The target is RecX, a bacterial protein that regulates the recombinase RecA.

Target sequence: MSWLKKVKNSNKGDTQQRAINYAFLLLKFRLRSEKELFQRLKDKKFDIATIKKTLSFLKEKGFVNDEDFACAWIESRLKKPFGLKRIKQELKLKGIANEIIDKQISRIKENYSEEELVLEIARNRLNKLKDLDAQKAKRRVFAYLARRGYSPEVICEALHQL

The starting design is a helical minibinder of 91 residues: SEIKEIAKEIAQAVAQIIRKQNSDYDFNDIIDEVEKQLEELLNEDLDDVYDFVASLEDFVERVEDDDDVAEKAKRLKKLLSEFIKLLKKQQ

In silico complex, binder last:
Amino acid sequence: MSWLKKVKNSNKGDTQQRAINYAFLLLKFRLRSEKELFQRLKDKKFDIATIKKTLSFLKEKGFVNDEDFACAWIESRLKKPFGLKRIKQELKLKGIANEIIDKQISRIKENYSEEELVLEIARNRLNKLKDLDAQKAKRRVFAYLARRGYSPEVICEALHQL
Amino acid sequence: SEIKEIAKEIAQAVAQIIRKQNSDYDFNDIIDEVEKQLEELLNEDLDDVYDFVASLEDFVERVEDDDDVAEKAKRLKKLLSEFIKLLKKQQ
């Protein structure tokens, strides 16, 4: 709410203010990458000059920041959980620069072991499937973890240990 | 589909509440965004749909004591409950 008060309404409903208002509506629902906001404003038929001015304003005021977006996105998706392979692909689709992605993933890996997590998940899910043939159970767990975006190499290593 | 119809009703209820709180937002833009989010999430991962619904339930809790929107908040709460019920039936 306080950031809305900092952005004064245009006194005439001009095109620039309409673009800013639309961008703020989108941001009310969730953080957005710069690429997503650019595309959404383009889809609303704002001209490129208006879009660039709007994004420059939002970036200057701190309402759009791709590093903050990437950090929040990774944290949220790890808790679902999803694997780093999927999370990296999602960030690329959102237009986050590879340098930002690599930096944020490196920070996460300081205290995060995908191998240990996958092993724990696989163990728990195999235990729930103990009534199935062992190979059928492992194929189902592999499929589940692959859909979650864990690397096949990590999944296979975990399943071989079990 | 029944899920699509309820999603449209959810979008309208959200738009009515948000529009009451801030007249600078275009009513149809709010509807379009809520519908777009629900449609995109339904095509990707149901866990993300459940998370979006939870955020809307939190929104209801924040506004339900406001007399100006209390009836709309009550309707939105009912719609969200029905939406979750339908999603679980399709699993």
């Amino acid at each position: 709410m306080s950031w809305l008060k900092k952005v004064k309404n245009s006194n005439k409903g001009d095109t620039q203010q309409r673009a800013i208002n639309y961008a703020f509506l989108l941001l009310k629902f969730r953080l957005r990458s710069e690429k997503e906001l650019f595309q959404r404003l383009k889809d609303k038929k704002f001209d490129i000059a208006t879009i660039k001015k709007t994004l420059s304003f939002l970036k200057e005021k701190g309402f759009v920041n791709d590093e903050d977006f990437a950090c929040a996105w990774i944290e949220s998706r790890l808790k679902k959980p999803f694997g780093l392979k999927r999370i990296k692909q999602e960030l690329k689709l959102k237009g986050i620069a590879n340098e930002i992605i690599d930096k944020q993933i490196s920070r996460i890996k300081e205290n995060y072991s995908e191998e240990e997590l996958v092993l724990e998940i696989a163990r728990n899910r195999l235990n729930k499937l103990k009534d199935l043939d062992a190979q059928k159970a492992k194929r189902r767990v592999f499929a589940y973890l692959a859909r979650r975006g864990y690397s096949p190499e990590v999944i296979c290593e975990a399943l071989h240990q079990l | 589909s029944e899920i699509k119809e309820i999603a449209k009703e959810i979008a309208q209820a959200v738009a009515q509440i948000i529009r009451k709180q801030n007249s600078d937002y275009d009513f149809n833009d709010i509807i379009d965004e809520v519908e777009k989010q629900l449609e995109e999430l339904l095509n990707e991962d149901l866990d993300d749909v459940y998370d979006f619904v939870a955020s809307l339930e939190d929104f209801v809790e924040r506004v339900e004591d406001d007399d100006d929107v209390a009836e709309k908040a009550k309707r939105l709460k009912k719609l969200l409950s029905e939406f979750i019920k339908l999603l679980k039936k399709q699993q």

The site is mostly helical. RecX's Tyr22, Leu25, Leu26 and Phe29 form a hydrophobic patch, with basic residues such as Arg32, Arg40 and Lys44 nearby and Arg77 and Lys80 further along. All structures and outcomes here are a model's predictions, untested by experiment. Each step changes the binder and is compared with the baseline, the best design up to that point.

What happens with Q37N? Predicted binding is far weaker, and the starting design remains the baseline. Gln37, in the binder's second helix, only grazes RecX's Phe29, Arg30 and Arg32. With the shorter asparagine, the model cannot place the binder reliably. Such light contacts do not explain so large a loss.

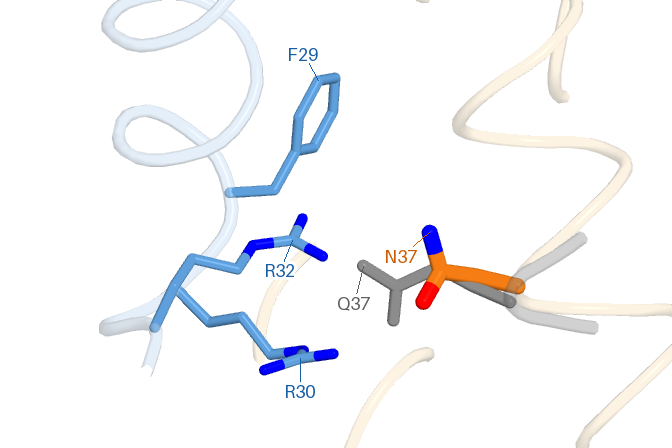
Q37N near RecX's Phe29, Arg30 and Arg32, with the old side chain gray, the new one orange and target residues blue. The close-ups each come from a single predicted structure, whose polar contacts are dashed; some don't hold up in repeat predictions, and the text doesn't count them.

How does E33V fare? It is computed to be favorable and becomes the baseline. Glu33, in the binder's second helix, lies against the target's Leu26 and Phe29 and forms salt bridges with Arg32 and Arg40. Valine gives up those charge pairs and packs against RecX's Tyr22, Leu25 and Leu26. The pose shifts, bringing the binder's Asp24 and Tyr25 to the target's Asn21, and the binder's Asp29 to the target's Arg18. A compact nonpolar side chain probably suits this patch better than a carboxylate, which is costly to remove from water.

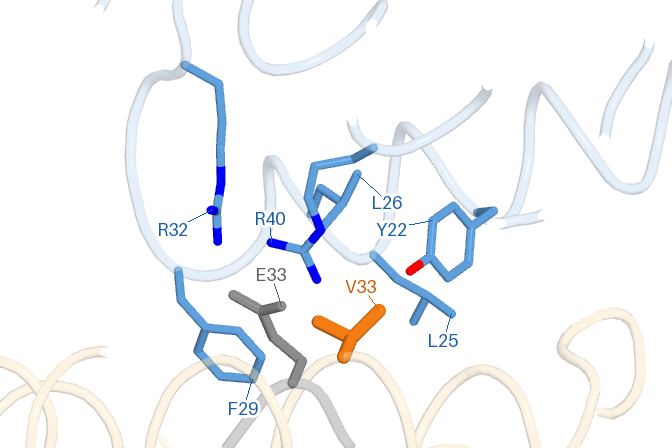
E33V with RecX's Tyr22, Leu25, Leu26, Phe29, Arg32 and Arg40.

What does S55G do? Predicted binding is about the same, so the baseline stands. Ser55, in the binder's third helix, just brushes the target's Phe29, and glycine makes no lasting contact. The serine seems to contribute little.

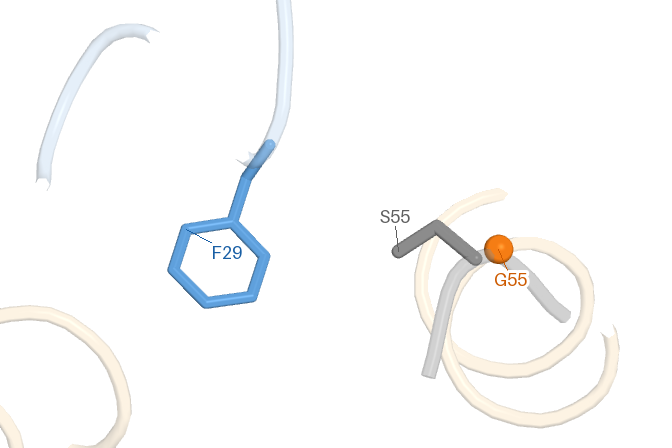
S55G beside RecX's Phe29.

And I18M/Y25F/D47S? This design scores above the baseline and replaces it. In the binder's first helix, Met18 rests on RecX's Lys28 as isoleucine did. In the following loop, Tyr25 lay against the target's Asn21 and Leu25, whereas phenylalanine, lacking the hydroxyl, meets Phe24, Leu25 and Lys28. In the third helix, Asp47 hardly reached the target's Lys80, but serine hydrogen bonds to it. The binder's Asp45 also trades RecX's Arg86 for Phe82 and Arg148. More nonpolar packing and the new hydrogen bond may both help, but no single change can be credited.

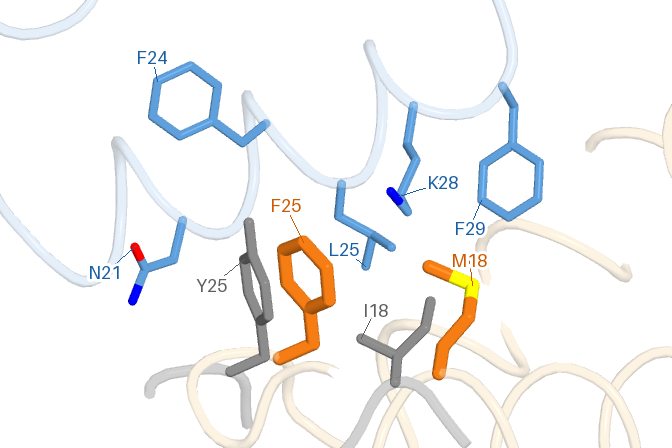
Y25F and I18M with RecX's Asn21, Phe24, Leu25, Lys28 and Phe29.

What comes of E40R? The calculation strongly disfavors it, and it is dropped. Glu40, in the binder's second helix, makes only glancing contact with RecX's Arg30. Arginine puts a positive charge close to the target's own Arg40, and the binder's Gln37 loses its hydrogen bond to the target's Arg32. Repulsion from this basic surface is a likely cause.

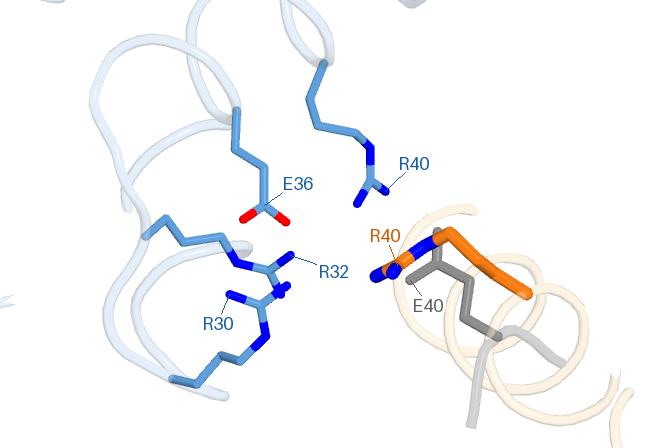
E40R with RecX's Arg30, Arg32, Glu36 and Arg40.

How about Q37D? By the model, this design is more likely to bind, and it becomes the baseline. The binder's Gln37 hydrogen bonds to RecX's Arg32. Aspartate forms salt bridges with both Arg32 and Arg40, though it also sits near the target's Glu36. The binder's Leu41 and Phe52 now pack against RecX's Arg30. Asparagine is nearly the same size and fared badly, albeit in the starting design, so the gain probably comes from charge and not from shortening.

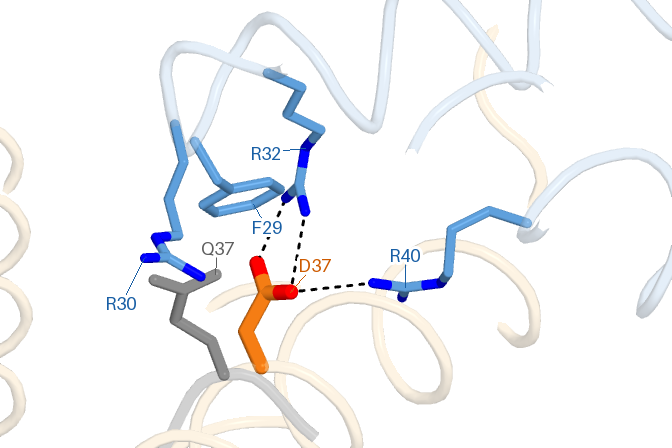
Q37D with RecX's Phe29, Arg30, Arg32 and Arg40.

Does D32E make a difference? It scores level with the baseline and is not kept. In the binder's second helix, Asp32 hydrogen bonds to RecX's Tyr22, while the longer glutamate pairs with Lys44 instead. The binder's Asp48 also loses its salt bridge to the target's Lys80. The exchange of polar contacts appears roughly even.

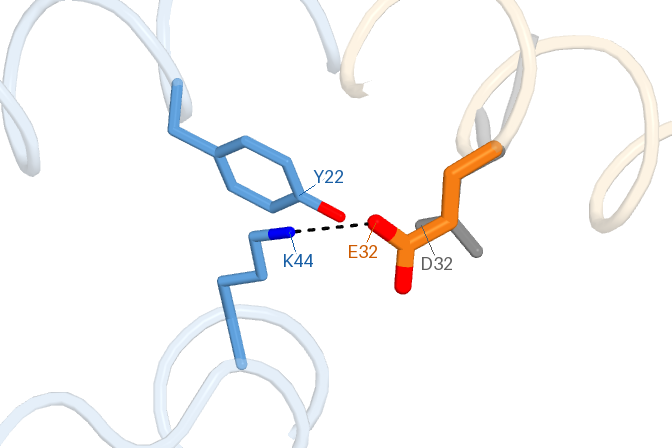
D32E with RecX's Tyr22 and Lys44.

What about D24N? The calculation is essentially indifferent, and the baseline stays. The binder's loop residue Asp24 skims RecX's Asn21, and asparagine makes a backbone hydrogen bond with it. Such a bond does not need a particular side chain, and the charge here seems dispensable.

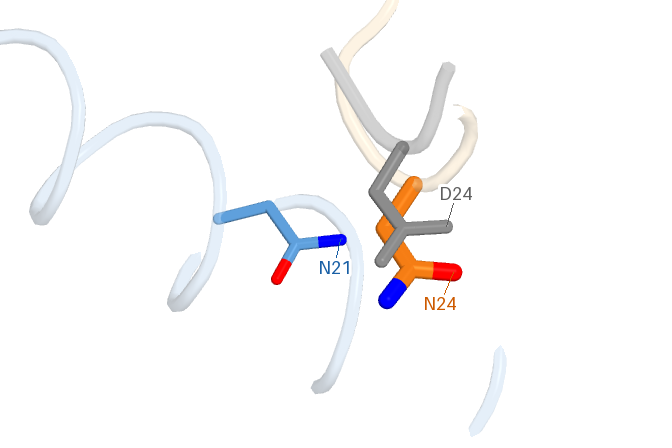
D24N beside RecX's Asn21.

Where does E44R lead? Predicted binding is weaker, so it is set aside. Glu44, late in the binder's second helix, has no stable contact with RecX, but arginine comes close to the target's Lys94. The binder's Ser47 and Asp48 lose a hydrogen bond and a salt bridge, respectively, to RecX's Lys80. The added positive charge may be nudging this region out of place.

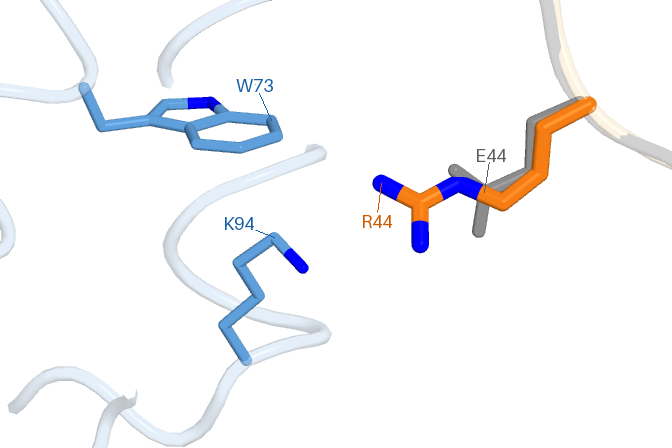
E44R with RecX's Trp73 and Lys94.

How does N28D/I30Q/D48L compare? It scores far below the baseline and is discarded. In the binder's second helix, position 28 makes no steady contact either way, and Gln30 still rests on RecX's Leu25, though it is more polar than isoleucine. In the third helix, Asp48 paired with the target's Arg77 and Lys80, whereas leucine only grazes Arg77. The binder's Ser47 loses its hold on Lys80 too. Removing that acid is a plausible cause, but its effect is not isolated.

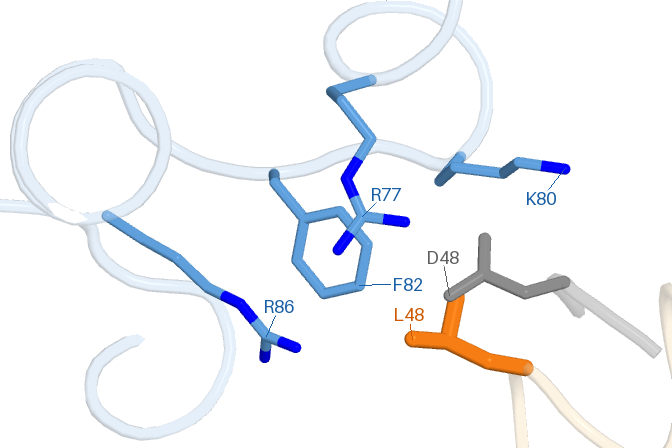
D48L with RecX's Arg77, Lys80, Phe82 and Arg86.

What follows from F25Q/D29H/D48N? The combination is computed to be very unfavorable, and the baseline holds. In the baseline, the binder's Phe25 packs on RecX's Leu25. The binder's Asp29 lies against the target's Tyr22 and pairs with Lys44, and the binder's Asp48 pairs with the target's Arg77 and Lys80. The variant has no dependable pose, so its contacts are unknown. Losing a nonpolar ring and these acids together may be too much.

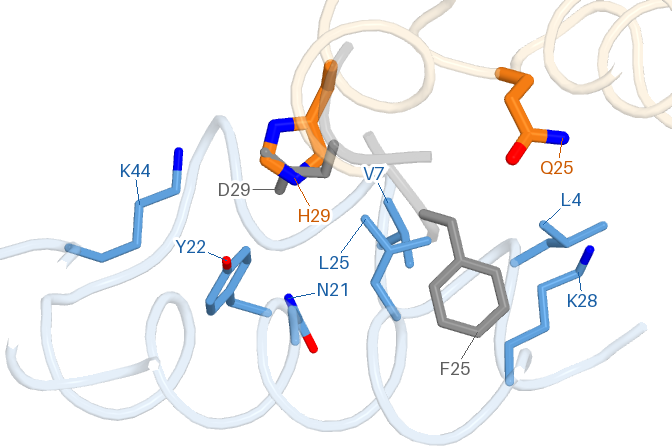
D29H and F25Q with RecX's Asn21, Tyr22, Leu25, Lys28 and Lys44 among the residues drawn.

And D29E/I30M/S47Y? This design is much less likely to bind, by the model, and is not carried forward. The binder gets a longer acid at position 29, facing RecX's Tyr22 and Lys44, and a longer nonpolar side chain at position 30, facing Leu25. A bulky ring replaces the binder's Ser47, which hydrogen bonds to the target's Lys80. No reliable arrangement emerges. Crowding by tyrosine is conceivable, but the cause cannot be assigned.

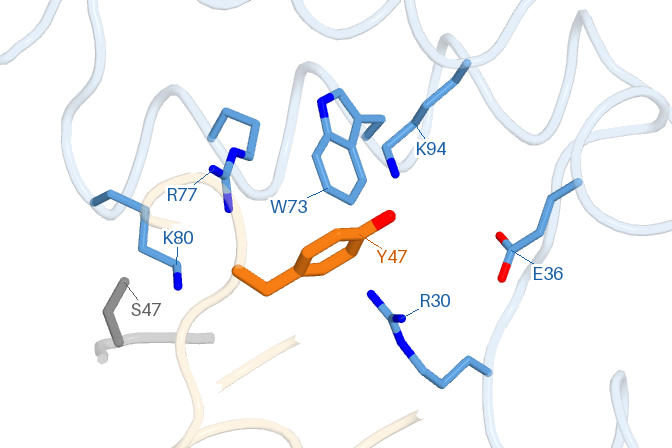
S47Y, with the variant laid onto the earlier design's pose, shown with RecX's Arg30, Glu36, Trp73, Arg77, Lys80 and Lys94.

What is the effect of D51Y? The calculation disfavors it, leaving the baseline in place. Asp51, in the binder's third helix, forms a salt bridge with RecX's Lys80. Tyrosine packs against that lysine instead, and the binder's Ser47 loses a hydrogen bond to it. A ring can cover lysine's hydrocarbon stem, but that apparently does not make up for the charge pair.

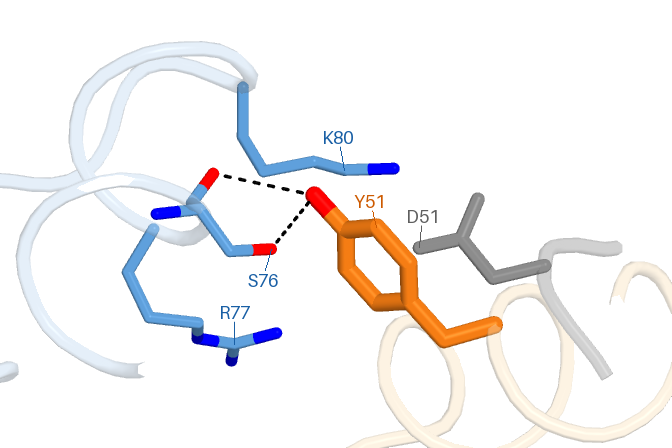
D51Y with RecX's Ser76, Arg77 and Lys80.

How does E40W/L41Y/D51T turn out? Predicted binding is weaker, and none of these changes is kept. The binder's Glu40 sits near RecX's like-charged Glu36, which tryptophan scarcely touches. The binder's Tyr41 packs on the target's Arg30 as leucine did. Its Thr51 has no steady contact, so the salt bridge to RecX's Lys80 is gone, as are the hydrogen bonds from its Ser47. This echoes D51Y, though the larger rings may also contribute.

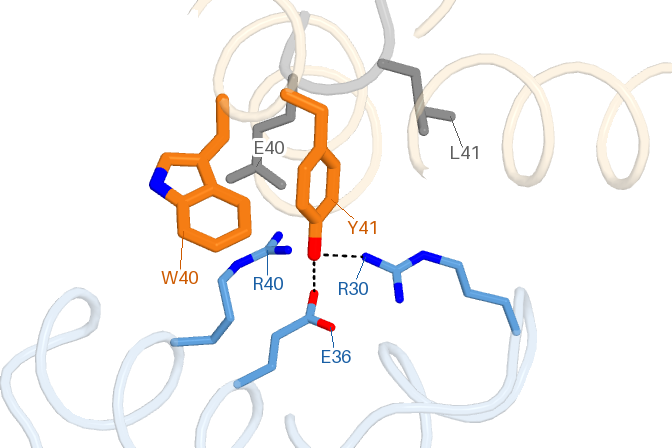
L41Y and E40W with RecX's Arg30, Glu36 and Arg40.

What does I3L/K36R/Y50L bring? It scores about the same as the baseline, which is retained. Binder positions 3 and 50, in the first and third helices, have no lasting target contact before or after. The binder's Lys36 packs against RecX's Arg40. Arginine does too, gaining a salt bridge to the target's Asp43 while bringing like charge near Arg40. Attraction and repulsion may cancel.

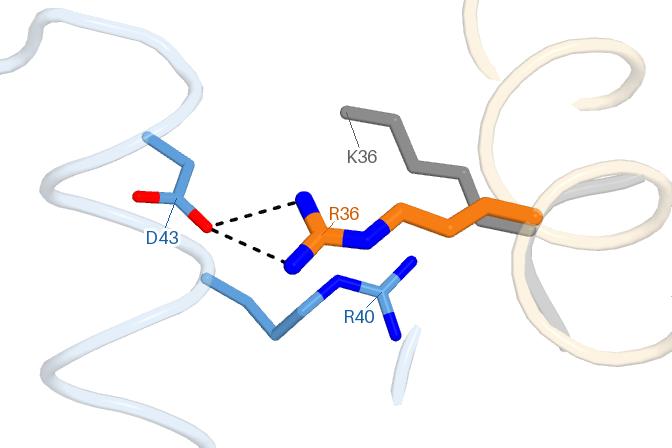
K36R with RecX's Arg40 and Asp43.

How about D29E/D37Y/L41M? The set is computed to be unfavorable and is dropped. The binder's Glu29 preserves aspartate's contacts with RecX's Tyr22 and Lys44, so glutamate can fit there. The binder's Tyr37 packs on the target's Phe29 and Arg30 but gives up the salt bridges to Arg32 and Arg40. Its Met41 loses leucine's contact with Arg30. Given the result for Q37D, the missing charge at position 37 is a reasonable suspect, though not the only one.

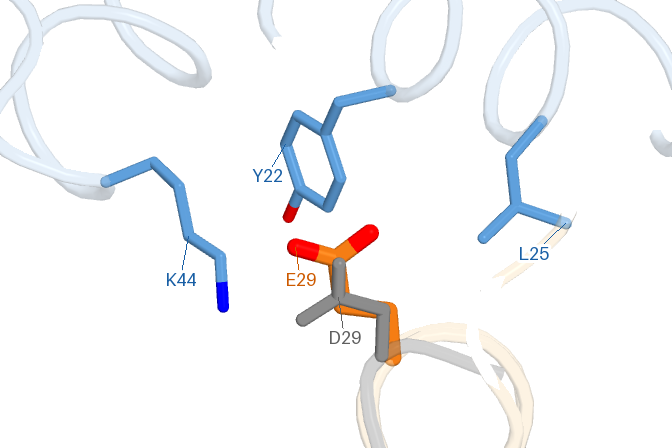
D29E with RecX's Tyr22, Leu25 and Lys44.

What happens with D26E? The calculation shows no clear preference, so the baseline is unchanged. The binder's loop residue Asp26 only brushes RecX's Lys12, and glutamate has no steady partner. Either acid seems acceptable at this edge of the interface.

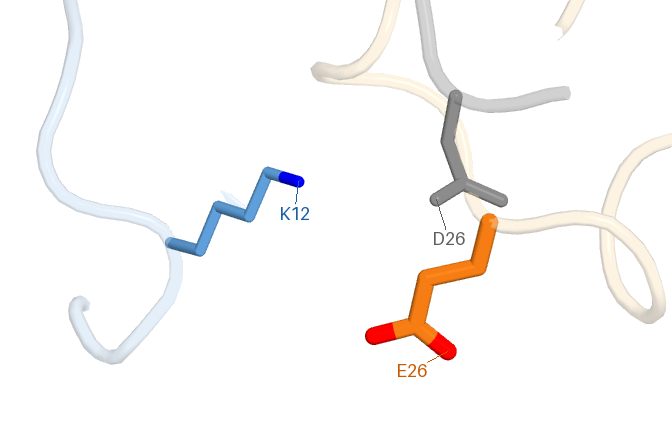
D26E near RecX's Lys12.

The best design overall carries I18M/Y25F/E33V/Q37D/D47S. It scores far above the start, and the model is confident in its interface.

Final sequence: SEIKEIAKEIAQAVAQIMRKQNSDFDFNDIIDVVEKDLEELLNEDLSDVYDFVASLEDFVERVEDDDDVAEKAKRLKKLLSEFIKLLKKQQ

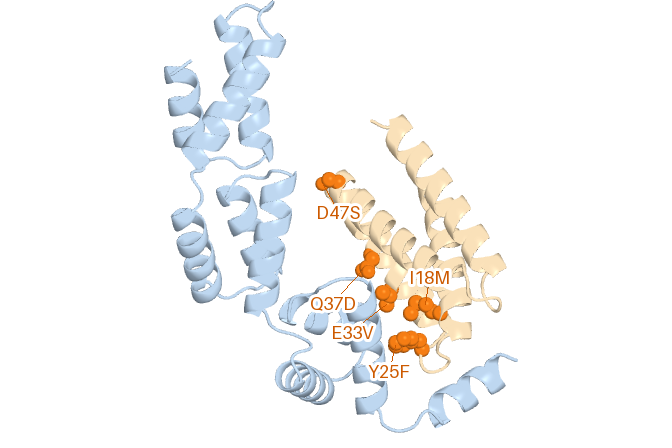
The final complex, with RecX pale blue, the binder pale orange and the side chains that differ from the start as orange spheres.

So what does RecX want from a binder? The predictions favor a nonpolar center over the target's Tyr22, Leu25, Leu26 and Phe29. A compact hydrophobic residue at binder position 33 has the most direct support, with the binder's Met18, Phe25, Ile30, Val34, Phe52 and Leu56 packing around it.

Around that center, they favor acids facing the target's basic residues: position 37 toward Arg32 and Arg40, and position 51 toward Lys80. Acids at positions 29, toward Lys44, and 48, toward Arg77 and Lys80, also look useful, as does a small hydrogen-bonding residue at 47, but these were only changed in combinations. Binder positions 24, 26, 32 and 55 tolerate the modest changes tried. The predictions argue against arginine at binder positions 40 and 44, asparagine at 37, and trading the salt bridges at 37 or 51 for aromatic packing.